Interface changes in a minibinder against a Flavobacteriaceae monooxygenase

The target is an antibiotic biosynthesis monooxygenase from Flavobacteriaceae, or possibly one domain of it. The site spans β-strands and neighbouring helices, which a 72-residue minibinder meets with its first strand and its helix. All structures and outcomes here are computed, not measured.

Target sequence: MIQTQPGIELTVEFTLKPNVLKAFEAILLPHLERVAAEETCITLIANRDPQNETRYMLYERWENQEEFTTVQMKRSYRIPYEEQIKPFEAAPRKVSIWKATFVQTK

Starting binder: QEKIKTLDSMEFLYQKDDDDGSGTLVFTLNYTDLNGNSKTVKFTKEVDDDDDDDDIVDFLVRAFAYVFDLMQ

This is the structural model for those sequences.
């Protein structure tokens, strides 16, 4: 697929407190279902580190960078999510911005 | 057009001061400009009012908008 508008690819890395993975996922996963329903969300993958339960990573692809910032991040359903997720984090959440150089999907 | 050479780190932290829900939102951006100089940008926002929870979202939006302006 070739992007005709500036899209965005990003990773979000969480560092969790010990022994909170189930509680964290109970908040995160229903929220991700809401996010994945957005028309402009191309890809949304949640990942555990199989060797370290305190590391969690999201990979996200969105159709349009400006719409992501001005519409998607302002979705009111993000407010309770951000409040509920804050107590689980032991270190700063790291966000990295990427550019896709090859994409294959079925 | 990009105004940065590299985006080195982009981090969000909530620093909770007490169990009563007060705290500080912290955004830290480290980048290398086109001249090769290292730059740090830091935004903070104190949050302690449970009636204004959109401050977290507005804070995140401000941070991403700042980064995207540097990259465009």
């Amino acid at each position: 697929m070739i992007q005709t508008q500036p899209g965005i690819e990003l990773t979000v890395e969480f560092t969790l407190k010990p022994n909170v993975l189930k509680a964290f996922e109970a908040i995160l996963l229903p929220h991700l279902e809401r996010v994945a329903a957005e028309e402009t969300c191309i890809t949304l993958i949640a990942n555990r580190d199989p060797q370290n339960e305190t590391r969690y990573m999201l990979y996200e692809r969105w159709e349009n960078q400006e719409e992501f910032t001005t519409v998607q991040m302002k979705r009111s359903y993000r407010i309770p999510y951000e409040e509920q997720i804050k107590p689980f984090e032991a270190a700063p959440r790291k966000v990295s911005i990427w550019k896709a150089t090859f994409v294959q999907t079925k | 057009q990009e105004k940065i050479k590299t985006l080195d780190s982009m981090e969000f932290l909530y620093q909770k001061d007490d169990d009563d829900g007060s705290g500080t939102l912290v955004f830290t951006l480290n980048y290398t400009d086109l001249n090769g100089n290292s730059k740090t940008v830091k935004f903070t926002k104190e949050v302690d009012d449970d009636d204004d929870d959109d401050d977290i979202v507005d804070f995140l939006v401000r941070a991403f908008a700042y980064v995207f302006d540097l990259m465009q």

The starting binder serves as the current lead until a candidate improves on it. The first change is V61→A, at a helix residue resting against target M73 and K74. Carrying it, the binder is predicted to bind far better, and it becomes the current lead. A61 touches only K74, which gains a salt bridge from binder D58, while binder D53 no longer sits near the like charge of target E83. The smaller side chain may let the helix settle into better charge pairing.

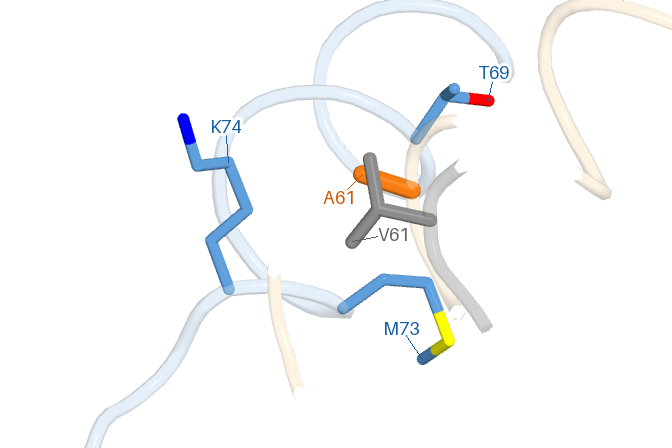
V61→A beside target T69, M73 and K74, with the old side chain gray, the new one orange and target residues blue. The close-ups each come from a single predicted structure, whose polar contacts are dashed; the text counts only contacts that most of the models share.

The next candidate is L13→A/D51→N/D53→G/L60→Q. On the strand, L13 touches target P92, and loop residue D51 lies near target E83; on the helix, D53 grazes target I79 and L60 meets target M73. Once these changes are made, the modelled interaction is strengthened, and all are carried forward. A13 still touches P92, the G53 backbone hydrogen-bonds to E83, and Q60 hydrogen-bonds to target E82. Binder D58 loses its salt bridge, while D52 gains one with target K86 but approaches E83. Shedding acids and offering donors to this acidic patch plausibly helps, though no change is isolated.

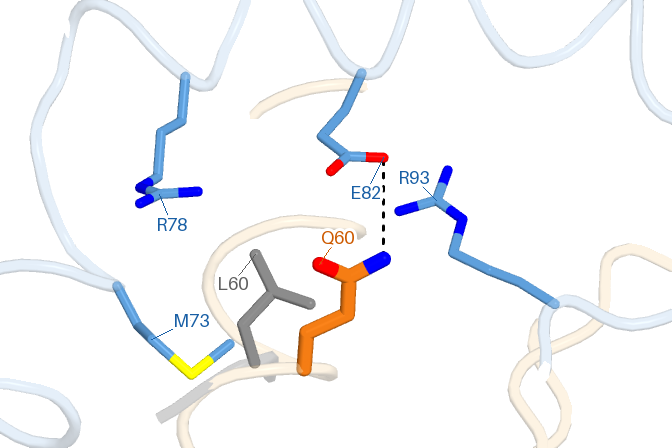
L60→Q with target M73, R78, E82 and R93.

In F12→Y/N51→Y/G53→Y/Q60→N, the original F12 pairs its backbone with target R93 and touches target V95. N51 skims target E83, G53 bonds to it, and Q60 bonds to target E82. The computed verdict is a greatly impaired binder, and the current lead stays. The complex cannot be modelled reliably, so crowding by tyrosines near the start of the helix is only one possible cause.

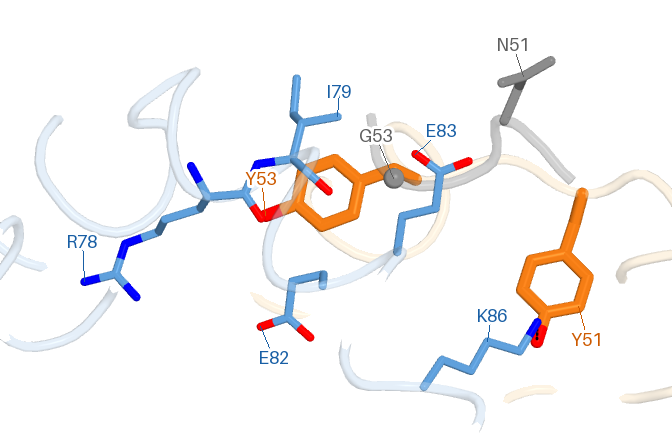
G53→Y and N51→Y with target R78, I79, E82, E83 and K86.

L7→P/E11→M/F12→T/F64→Y alters strand residues touching target I97 (L7), P92 and K94 (E11), and R93 and V95 (F12), along with helix residue F64, which lies against target F68, M73 and V95. For this variant, predicted binding strength shrinks, and it is set aside. P7, M11 and Y64 retain their partners, whereas T12 keeps the backbone bond but loses V95. That lost packing may matter, as may placing proline in a strand or a hydroxyl in a nonpolar patch.

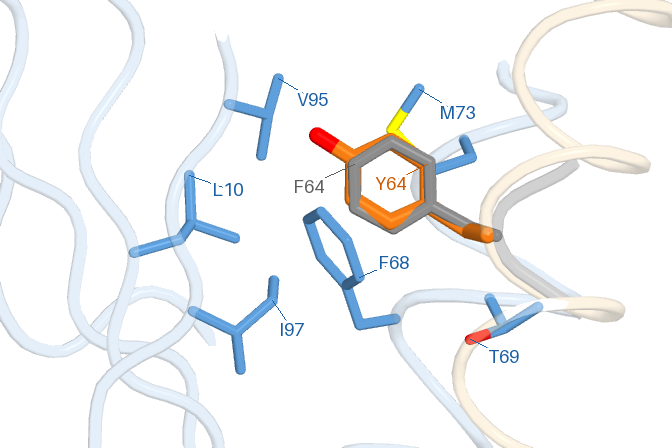
F64→Y with target L10, F68, T69, M73, V95 and I97.

R62→D reverses the charge of a helix residue with no lasting target contact. Incorporating it is expected to leave affinity about the same, and it is not kept. D62 also makes no stable contact, which probably explains the indifference.

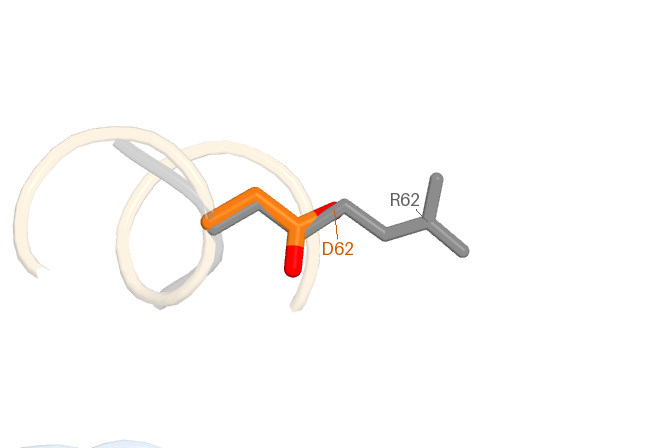
R62→D, with no target residue near enough to be drawn.

In M10→W/E11→K/D52→E/F64→I, the original M10 pairs its backbone with target V95 and touches V95 and I97. E11 meets target P92 and K94, D52 bonds to target E83 and K86, and F64 covers target F68, M73 and V95. Under these changes, predicted affinity moves sharply downward, and the current lead stands. No trustworthy arrangement emerges to explain this, although tryptophan may be too bulky and lysine may repel K94.

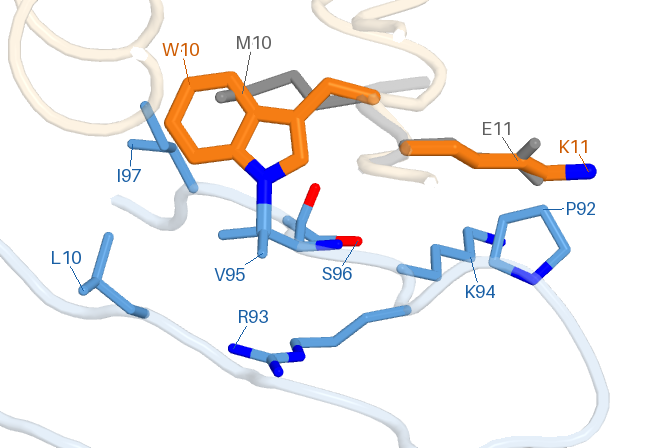
M10→W and E11→K with target L10, P92, R93, K94, V95, S96 and I97.

A61→V restores the starting residue where alanine touches target K74. Carrying it, the binder is essentially unchanged in predicted binding relative to the current lead, so alanine stays. V61 regains target M73, while binder V57 loses K74. The earlier advantage of alanine thus seems to depend on its surroundings, perhaps the since-replaced D53 and L60.

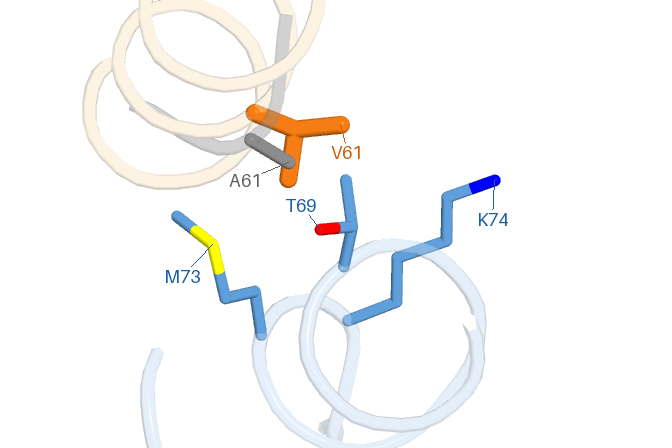
A61→V with target T69, M73 and K74.

D52→R/G53→Y/V57→I/F68→Q runs along the binder helix. D52 and G53 bond to target E83, D52 also pairs with target K86, V57 nestles among target K74, R78 and I79, and binder F68 touches target Q65. Once these changes are made, the modelled interaction is severely undermined, and none is kept. The binder's placement is too uncertain to assign contacts. Arginine could repel K86, and G53→Y again accompanies a large loss without being tested alone.

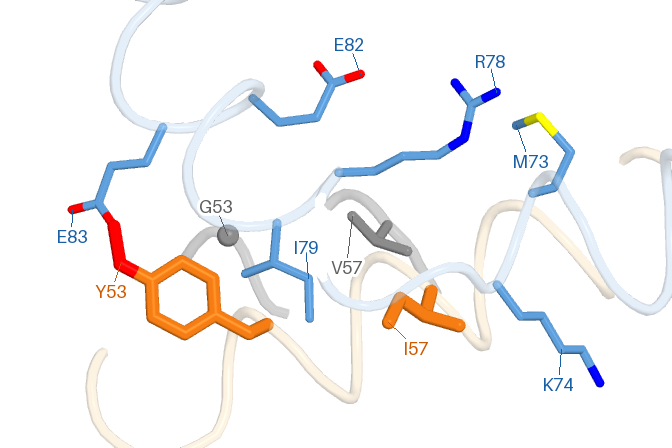
V57→I and G53→Y with target M73, K74, R78, I79, E82 and E83.

L7→M/F12→V/I56→R/F64→L replaces residues touching target I97 (L7), R93 and V95 (F12), E82 (I56, on the helix), and F68, M73 and V95 (F64). The predicted verdict is a much weaker binder, leaving the current lead in place. M7 lets go of I97, and neither V12 nor L64 reaches V95. R56 forms salt bridges with target E82 and E89 but approaches the positive target R93. The new charge pairs apparently cannot offset that repulsion and the thinner nonpolar cover on the target strand.

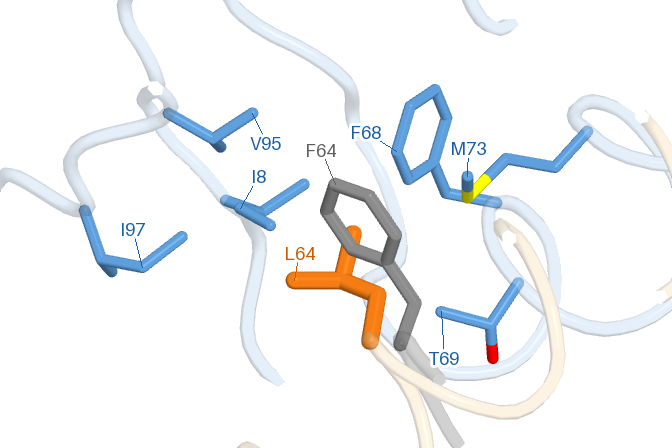
F64→L with target I8, F68, T69, M73, V95 and I97.

M71→K affects the end of the helix, where methionine leans on target I97. For this variant, computed binding strength persists at about the same level, and methionine is retained. K71 has no stable partner, suggesting that this peripheral contact contributes little.

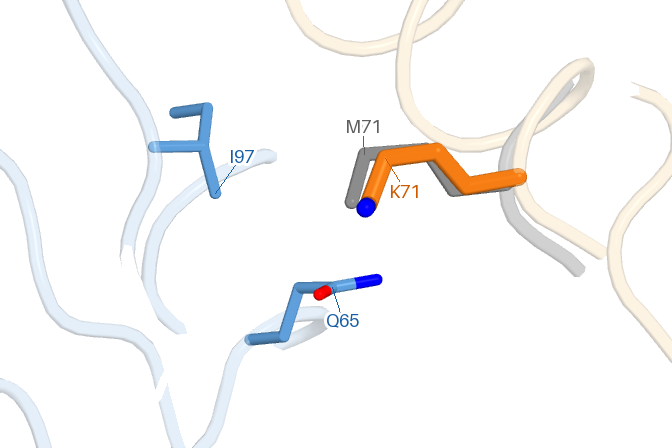
M71→K with target Q65 and I97.

In M10→I/D52→S/R62→D/F64→L, M10 starts against target V95 and I97, D52 by target E83 and K86, and F64 on target F68, M73 and V95, while R62 has no partner. Incorporating these changes is predicted to boost affinity, and this candidate becomes the current lead. I10, a good strand former, preserves the methionine's contacts. S52 hydrogen-bonds to E83 and K86 without the like-charge conflict, and D62 now forms a salt bridge with target K74. L64 trades V95 for target T69, while binder A61 reaches M73 and binder A65 reaches T69. A snugger helix with better-matched charges is a plausible cause, but credit belongs to the set: R62→D alone is neutral, and F64→L also occurs in a much poorer candidate.

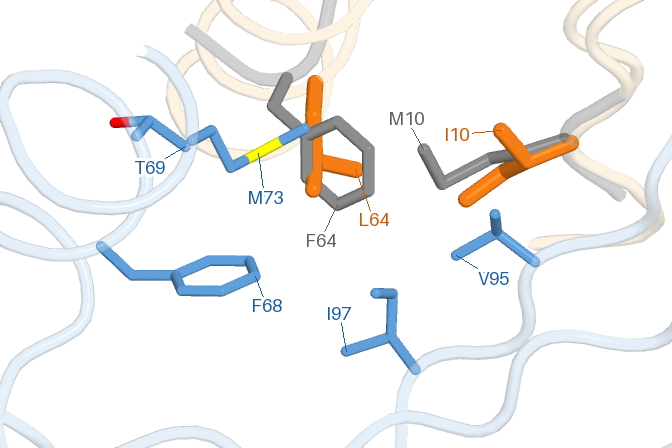
F64→L and M10→I with target F68, T69, M73, V95 and I97.

I10→Y/E11→R/Y14→E/F68→M changes strand residues touching target V95 and I97 (I10), P92 and K94 (E11), and K86 (Y14), plus binder F68, now against target I8, Q65, T69 and I97. Under these changes, modelled affinity moves steeply downward, and the candidate is dropped. Y10 keeps its contacts, but R11 loses P92 and puts positive charge beside K94, E14 leaves K86, and M68 loses T69. Binder D50 also takes over the bonds to K86 from binder D49. Repulsion and reduced aromatic packing may both contribute.

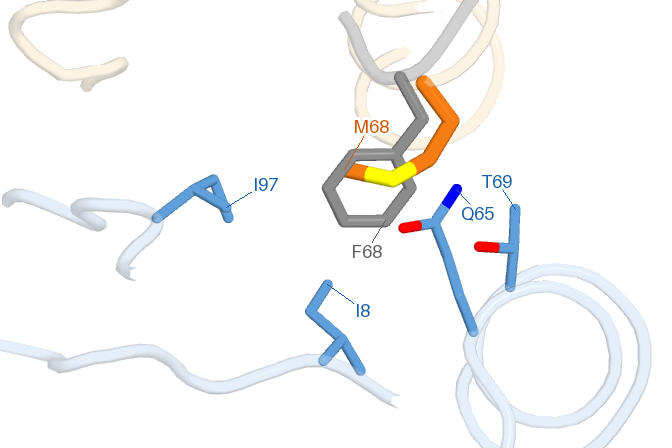
F68→M with target I8, Q65, T69 and I97.

G23→L adds a side chain on the second strand, where glycine has no regular contact with the target. Carrying it, the binder is predicted to bind about as well as the current lead, which is retained. L23 touches target K86, and binder Q60 switches its hydrogen bond from target E82 to R93. Contact with a flexible lysine probably adds little.

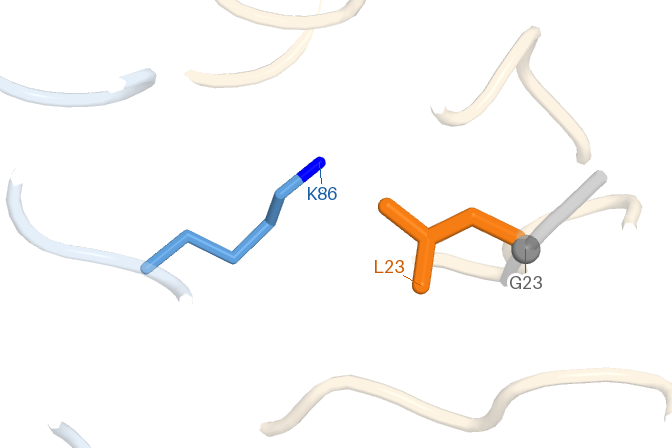
G23→L with target K86.

In Y14→L/Q60→K/A65→L/F68→H, Y14 initially touches target K86, Q60 bonds to target E82, A65 meets target T69, and binder F68 spans target I8, Q65, T69 and I97. Once these changes are made, the computed interaction is greatly undermined, and they are discarded. L14 and L65 keep their partners, and K60 pairs with E82 but nears target R93. H68 hydrogen-bonds to Q65 while losing I8, T69 and I97, and binder S52 loses its bonds to target E83. The polar ring may suit this patch poorly, and the larger L65 may shift the helix.

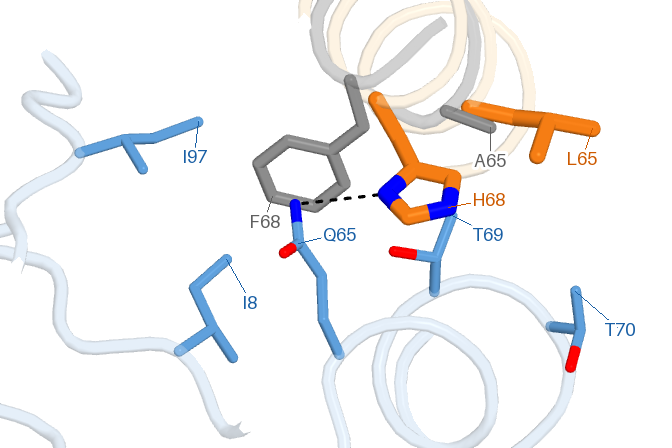
F68→H and A65→L with target I8, Q65, T69, T70 and I97.

A13→G removes a strand methyl group that touches target P92. The modelled verdict is a roughly equivalent binder, and alanine remains. G13 only brushes P92, so this side-chain contact appears dispensable.

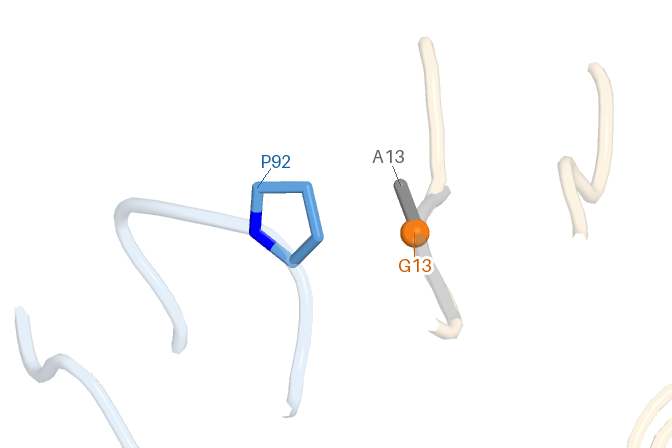
A13→G with target P92.

D54→K reverses a charge early in the helix, beside target I79. For this variant, predicted binding strength holds about level, and the change is not adopted. K54 still touches I79, a nonpolar contact that presumably depends little on the sign of the charge.

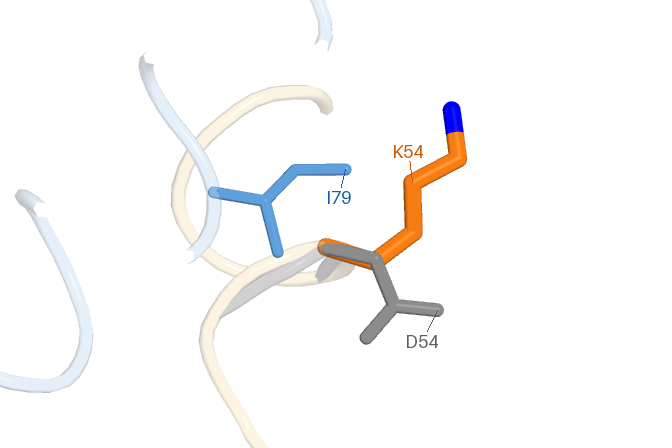
D54→K with target I79.

The best design overall comes from the eleventh candidate and carries M10→I/L13→A/D51→N/D52→S/D53→G/L60→Q/V61→A/R62→D/F64→L. It is predicted to bind far better than the start, with a confidently modelled interface.

Final binder: QEKIKTLDSIEFAYQKDDDDGSGTLVFTLNYTDLNGNSKTVKFTKEVDDDNSGDDIVDFQADALAYVFDLMQ

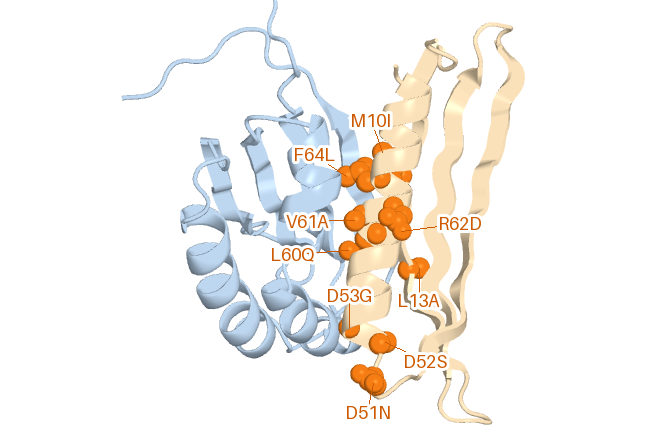
The whole final complex, with the target pale blue, the binder pale orange and side chains that differ from the start as orange spheres.

The predictions favor a binder strand whose backbone pairs with target V95 and R93 through positions 10 and 12, with nonpolar L7, I10 and F12 covering target V95 and I97, E11 beside target K94, and Y14 against target K86. On the helix, they favor V57 against target K74, R78 and I79, leucine or phenylalanine at 64 against target F68 and M73, and phenylalanine at 68 reaching target I8 and I97. Alanine suits 61 and 65, though valine at 61 can be tolerated. Near target E82 and E83, they favor neutral hydrogen-bonding groups from S52, Q60 and the G53 backbone, with binder acids D49 and D62 facing target K86 and K74.

Features to avoid, going by the predictions, are like charges near target E83, R93 or K94, tyrosine at binder position 53, and replacement of the binder phenylalanines at 12 and 68. These cautions rest on combined changes and remain inferences. The single changes at binder positions 13, 23, 54 and 71 make little difference to predicted binding.